# Shaping a nanobody against a DUF493 protein

Our target was a DUF493 domain-containing protein from Succinivibrionaceae. Its site combined a largely hydrophobic helical surface with the neighbouring strands.

Target sequence: MTTIFEDNKQDKNQPGFKDLMQFPAVVDFRIIIDALEEDGLNKLKAEMNKLTNGQCMEVKGEPRVSSNGKYVSYTLPARVGSAELLKSVYKAVGALPFVKHIL

Starting nanobody: QVQLVESGGGLVQAGGSLRLSCAASESLSNILAMGWFRQAPGPEREFVATINGRAGSTYYRNSVKGRFTISRDNAKNTVYLQMNNMKPEDTAVYYCAALAPDYYNSPELVDYWGQGTQVTVSS

Backbone model:
Amino acid sequence: MTTIFEDNKQDKNQPGFKDLMQFPAVVDFRIIIDALEEDGLNKLKAEMNKLTNGQCMEVKGEPRVSSNGKYVSYTLPARVGSAELLKSVYKAVGALPFVKHIL
Amino acid sequence: QVQLVESGGGLVQAGGSLRLSCAASESLSNILAMGWFRQAPGPEREFVATINGRAGSTYYRNSVKGRFTISRDNAKNTVYLQMNNMKPEDTAVYYCAALAPDYYNSPELVDYWGQGTQVTVSS
């Protein structure tokens, strides 16, 4: 019996997250932030560039403001090289205090 | 939580066609990607096709290219797998999967799975 790896390849034998997207990919991140956050878009772009090693692109389309004016939604494209990085972006951006949601 | 409900499985003769549907409990615009996987009797579930939730780009396992088409209907929150010129080796349980945030436990991106639908291709 061979190794185990196949064992080196156990993660490859569990199709799922990484098979649902092809990497590298440009992902259109949809991020909802507090509309009153001072310099909120630039803070968001800075964090995205930090996470993606400078691969954040310019906002796509027009921002969308909530009906009560409290939130603004941005579509922020970024190039992502792996499933691991994609997970990290969701976790880190979703944890920012001025971020309501990352969709 | 995203819930996925597959339908459209069944018995089909070799060379025939079948269309699978996967209805999502959320807007497809909130889902990064959806796809189909299958598991024949054997060791592992294999990738079949995926569609990017926002770009709409598609990707296929080589053995199904030209025979299978993945598509979506955003108004119905549904993804389809059109399977044409089916072969006995396509026999499997087909699973729908989706990549979306999980806000119940923590803000992280996770994969959600349907319960599967049996597809059997008779020779």

Numbering runs sequentially along each chain. At the start, the binder's CDR loops and framework gathered around target F17, L20 and M21, with the loops also reaching target R30, Y90 and L103. Every structure and effect here is a model's prediction, untested by experiment. Each mutant was built on the current lead, initially this nanobody.

## T to M at position 50, N to I at 52, L to W at 99

Binder T50 hydrogen-bonded to the backbone of target L20, binder N52 grazed target M21, and binder L99 lay against target F17, L20 and M21. The predicted effect on binding, judged against the current lead, was a large reduction. No reliable pose emerged. Crowding was plausible, but no single change could be blamed.

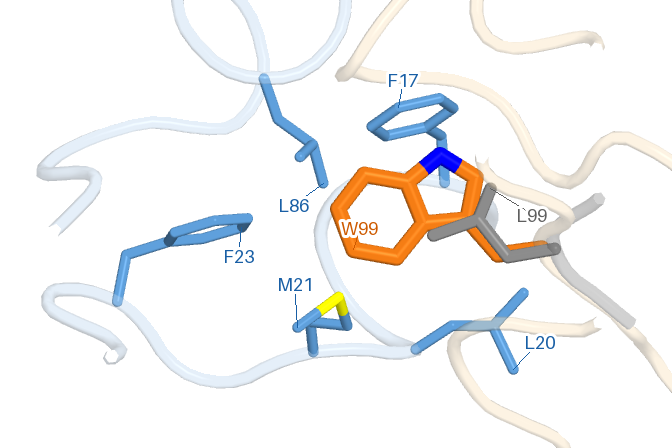
L to W at position 99, overlaid on the earlier pose near target F17, L20 and M21, with the old side chain gray, the new orange and the target blue. Here and below, any dashes link polar atoms that lie close in one sampled model; the text goes by what most predictions agree on, which may be fewer bonds.

## T to W at position 50, Y to L at 59, L to Y at 99

Binder T50 and L99 both met target L20, while binder Y59 rested on target Q22. This mutant was predicted to bind far more weakly than the current lead. It could not be placed with confidence, perhaps because two new rings overfilled the space around target L20.

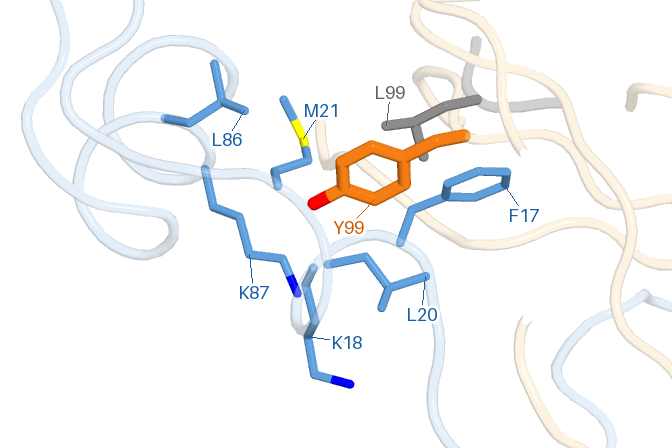
L to Y at position 99, near target F17, L20 and M21.

## S to N at position 29, G to L at 35, Y to L at 59

Binder S29 hydrogen-bonded through its backbone to target R30, while binder G35 brushed target L20 and binder Y59 met target Q22. Together, the changes greatly weakened modelled binding. Without a dependable pose, we can only suspect that leucine lacked room where glycine had been.

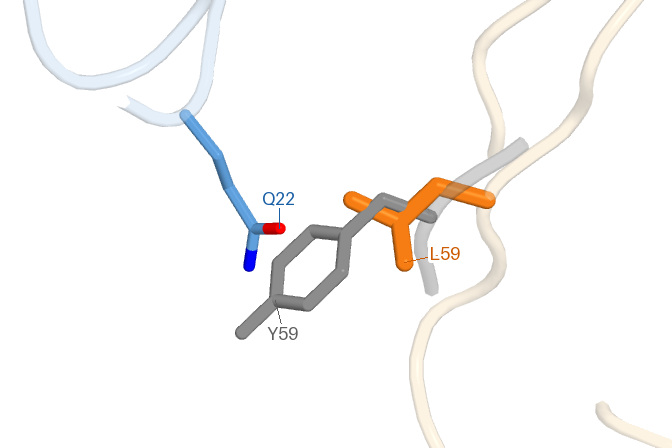
Y to L at position 59, beside target Q22.

## N to S at position 30, E to V at 108, V to L at 110

Binder N30 skimmed target R30 and L103, binder E108 had no lasting contact, and binder V110 grazed target F17. The computed effect was a reduction in binding. Among the new residues only L110 found a partner, target I4, while binder W113 lost target G16, possibly an unfavorable trade.

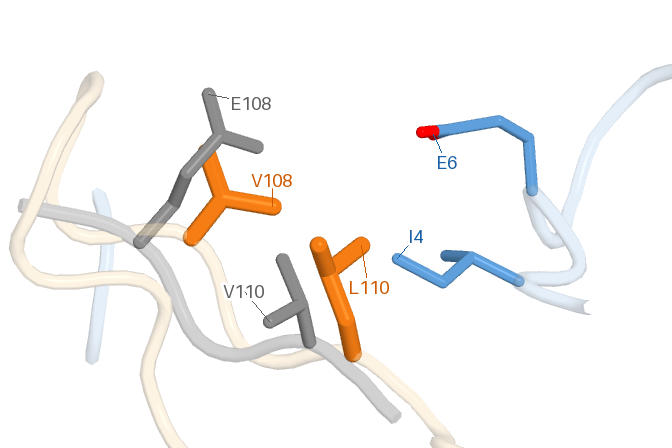
V to L at position 110 and E to V at 108, with target I4 and E6.

## A to R at position 33

In CDR1, binder A33 sat against target L20. With arginine there, the mutant was expected to bind more weakly than the current lead. The arginine reached target F17, but the pose shifted and binder L32 lost target M21 and L86. A long, charged side chain probably fitted this hydrophobic spot poorly.

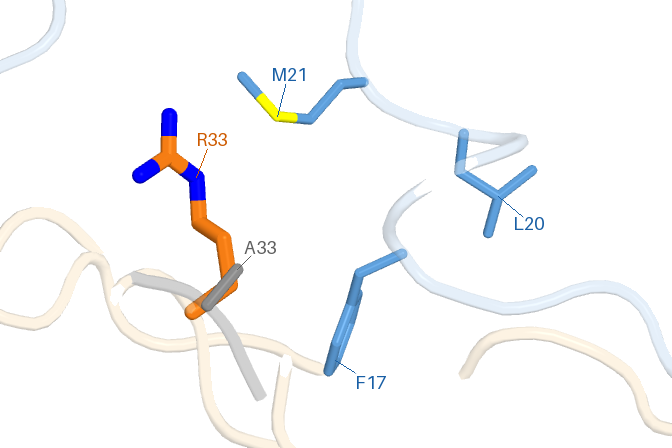
A to R at position 33, near target F17, L20 and M21.

## N to Y at position 30, G to W at 35, Y to Q at 103

Binder N30 and G35 made only glancing contacts, whereas binder Y103 hydrogen-bonded to the backbone of target I102 and leaned on target L103. These changes sharply weakened predicted binding, leaving no trustworthy pose. Bulk at position 35 was again a suspect, though never tested alone.

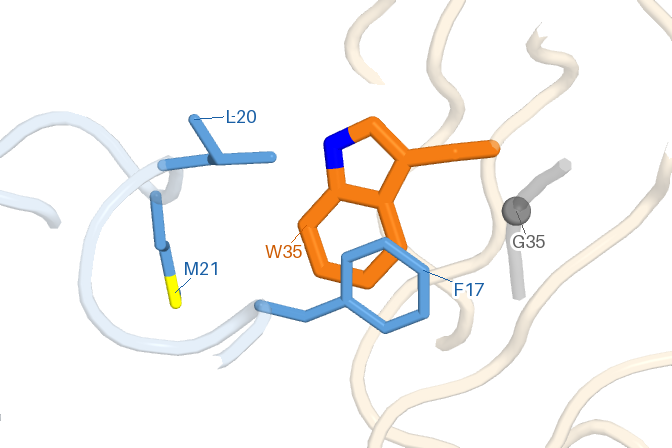
G to W at position 35, near target F17, L20 and M21.

## R to E at position 54

In CDR2, binder R54 hydrogen-bonded to the backbones of target D28 and L103, despite lying against the similarly positive target R30. The modelled effect of reversing its charge was a large reduction in binding. Glutamate merely brushed target D28. It cannot donate hydrogen bonds as arginine does, and those bonds apparently outweighed any repulsion.

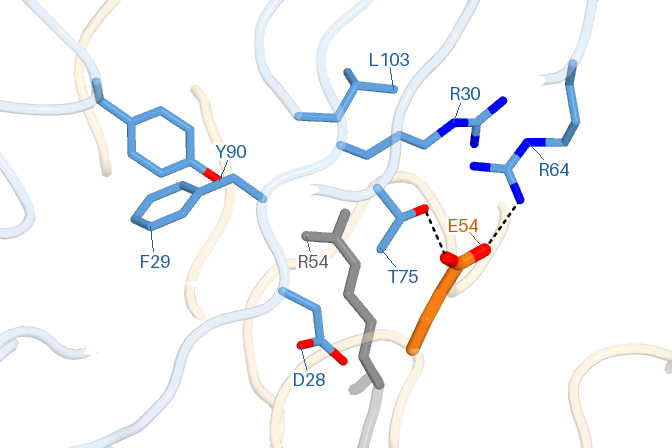
R to E at position 54, among target D28, R30 and L103.

## L to M at position 109

In CDR3, binder L109 nestled against target F17, L86 and Y90. The methionine mutant was predicted to bind far more weakly than the current lead. It kept target F17 and Y90 but lost L86, and binder W113 left target G16. Leucine's branched shape seemed to matter beyond its hydrophobicity.

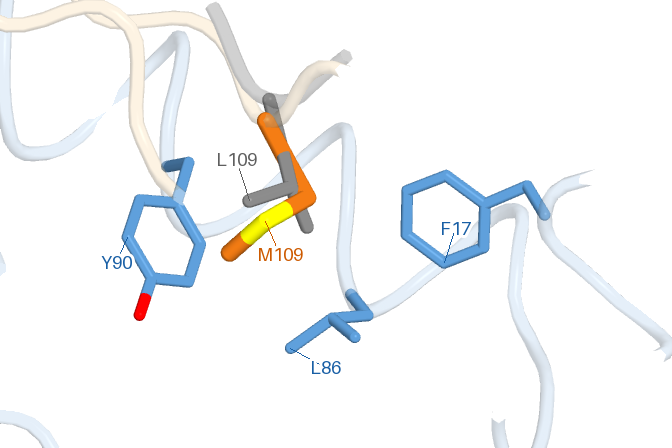
L to M at position 109, with target F17, L86 and Y90.

## A to G at position 33

Binder A33 offered target L20 just a methyl group. Removing it weakened computed binding. Glycine hardly reached that leucine, and framework contacts with target D19 and G16 disappeared. Alongside the arginine result, this suggested a place for a small hydrophobic side chain.

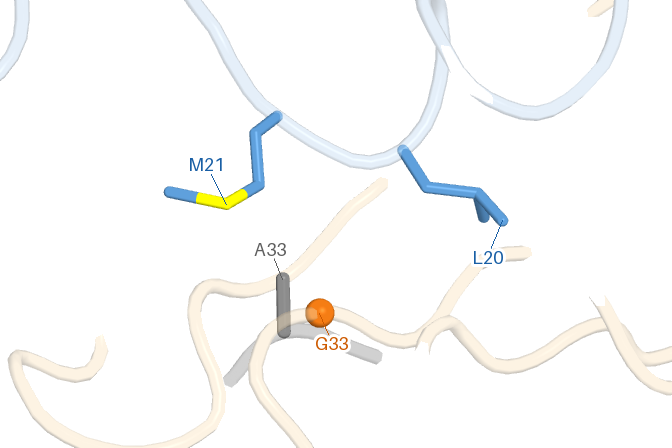
A to G at position 33, beside target L20 and M21.

## L to F at position 99

Here binder L99, the CDR3 partner of target F17, L20 and M21, changed alone. The predicted effect was a large loss of binding. The nanobody adopted a different pose, in which phenylalanine had no stable contact. As with tryptophan and tyrosine, an aromatic ring probably could not fit where leucine did.

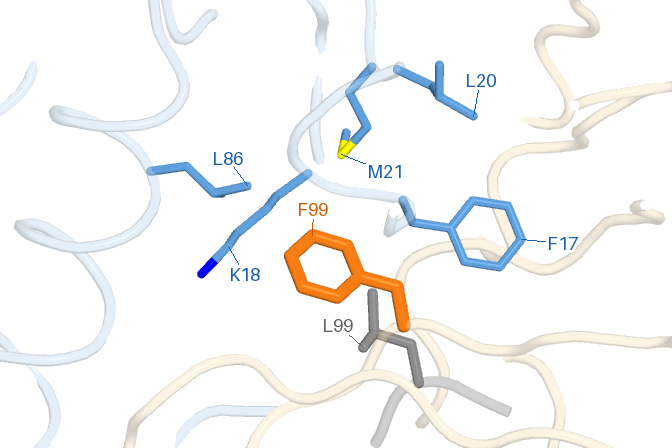
L to F at position 99, near target F17, L20 and M21.

## Y to R at position 104, P to R at 107, D to L at 111

Within CDR3, binder Y104 had no regular partner, while P107 and D111 touched target G94 and F17, respectively. This mutant was predicted to bind more strongly and became the current lead. Binder R107 hydrogen-bonded to the backbones of target G94 and V99, and binder L111 met target G16, although some contacts with target P15 and L20 were lost. Binder R104 remained unengaged. Arginine at 107 may have suited exposed carbonyls near the helix end, but the credit belonged to the set.

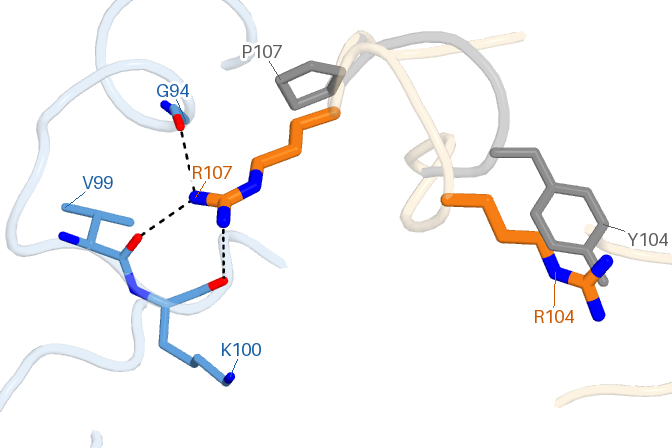
P to R at position 107 and Y to R at 104, with target G94, V99 and K100.

## A to S at position 55, S to P at 106, V to K at 110

In the current lead, none of these binder residues touched the target consistently. The changes strengthened modelled binding, and all were carried forward. Binder P106 grazed target Y90 and I102, binder K110 grazed target Q14, and binder S55 stayed free. Elsewhere, binder R107 and L111 gained target A95 and L20, while binder L99 and Y103 lost target L20 and L103. These contacts offered no clear explanation, though proline may have steadied CDR3.

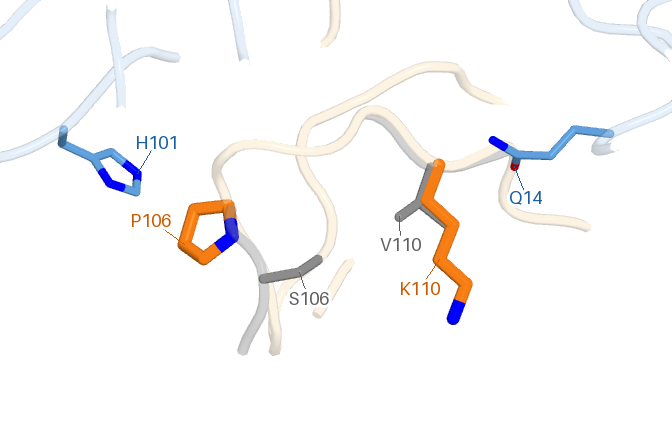
S to P at position 106 and V to K at 110, near target Q14 and H101, with the old binder overlaid on the new pose.

## N to L at position 52

In CDR2, binder N52 only skimmed target M21. The computed effect of leucine on binding was an improvement, making this mutant the current lead. Binder L52 settled against target M21 and binder F47 gained target L20, although some other contacts slipped, including binder P101 with target Y90. A nonpolar side chain likely suited methionine better than a polar amide had.

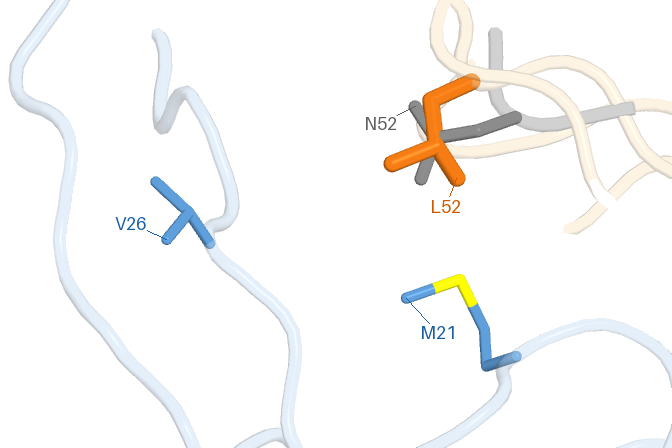
N to L at position 52, with target M21 and V26.

## S to N at position 55

Binder S55 now lay just within reach of target D28 and K60. The asparagine mutant was expected to bind about as strongly as the current lead, which was retained. Asparagine hydrogen-bonded to the backbone of target V26, perhaps only repaying the cost of displacing water.

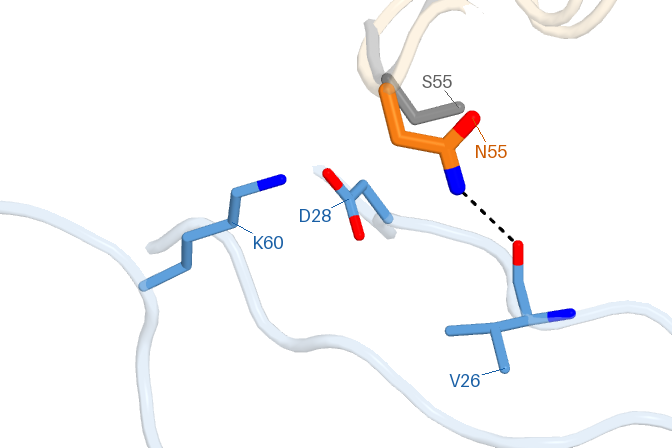
S to N at position 55, near target V26, D28 and K60.

## L to V at position 52, R to Y at 54, P to S at 101

Binder L52 touched target M21, binder R54 held the backbones of target D28 and L103, and binder P101 rested on target L103. Changing them greatly weakened predicted binding. In a shifted pose, valine still met target M21 and tyrosine's backbone bonded to that of target D28, but neither tyrosine nor serine held target L103. Losing arginine's bonds probably contributed, as with glutamate earlier.

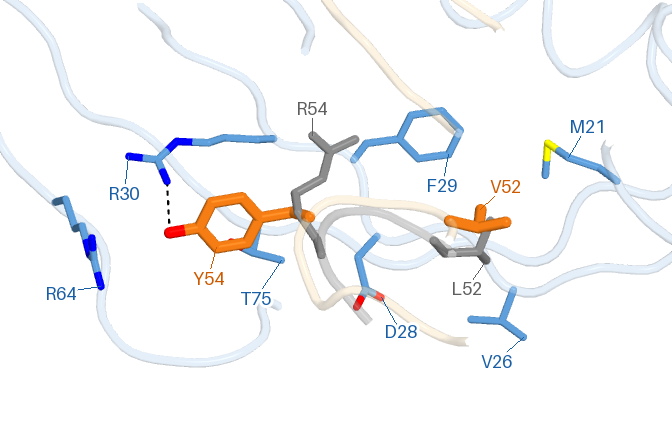
R to Y at position 54 and L to V at 52, near target M21, D28 and R30.

## S to A at position 55

Binder S55, lightly touching target D28 and K60, reverted to alanine. The modelled effect on binding was roughly neutral, so serine stayed. Alanine grazed target V26 and D28. This suggested that the earlier gain owed more to binder P106, K110 or both.

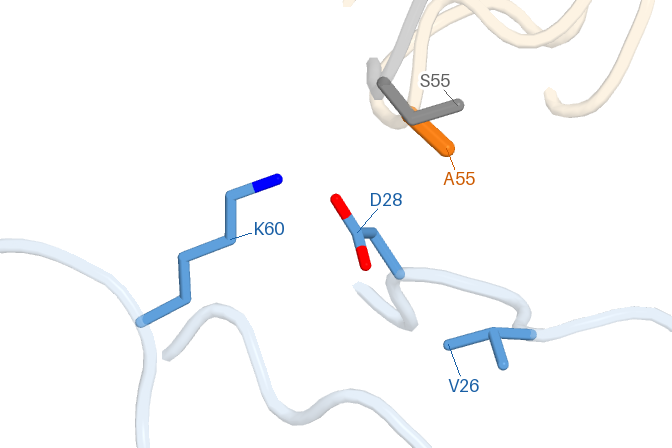
S to A at position 55, near target V26, D28 and K60.

## What this target wanted

The best design combined Y to R at position 104, P to R at 107 and D to L at 111, then A to S at 55, S to P at 106 and V to K at 110, and finally N to L at 52. Its predicted binding was far better than at the start, with a confidently modelled interface.

Final sequence: QVQLVESGGGLVQAGGSLRLSCAASESLSNILAMGWFRQAPGPEREFVATILGRSGSTYYRNSVKGRFTISRDNAKNTVYLQMNNMKPEDTAVYYCAALAPDYRNPRELKLYWGQGTQVTVSS

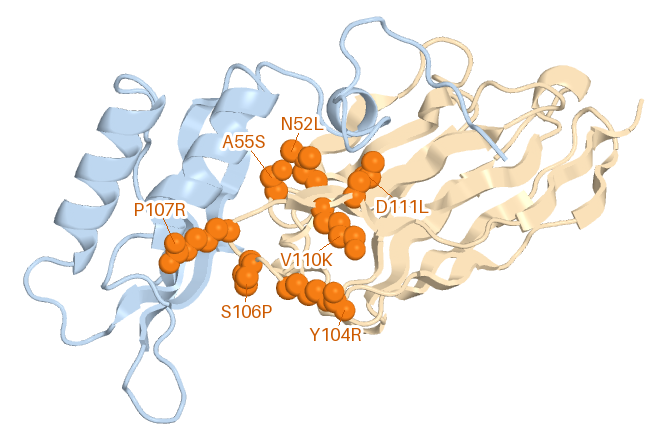
The final complex, with the target pale blue, the binder pale orange and the changed side chains as orange spheres.

The predictions favored closely fitted aliphatic side chains on the hydrophobic surface: binder L99 against target F17 and M21, binder L109 against target F17, L86 and Y90, binder A33 against target L20, and binder L52 against target M21.

Around that core, they favored hydrogen bonds to the target's backbone, notably from binder R54. Binder T50 and R107 made such bonds too, though neither was changed alone. The final framework also engaged target T3, I4, F5 and E6, contacts that no mutant probed directly. Binder position 55 accepted alanine, serine or asparagine.

The predictions disfavored aromatic rings at binder position 99, methionine at 109, arginine or glycine at 33, and giving up arginine at 54. Less certainly, they also argued against added bulk at 35 and 50.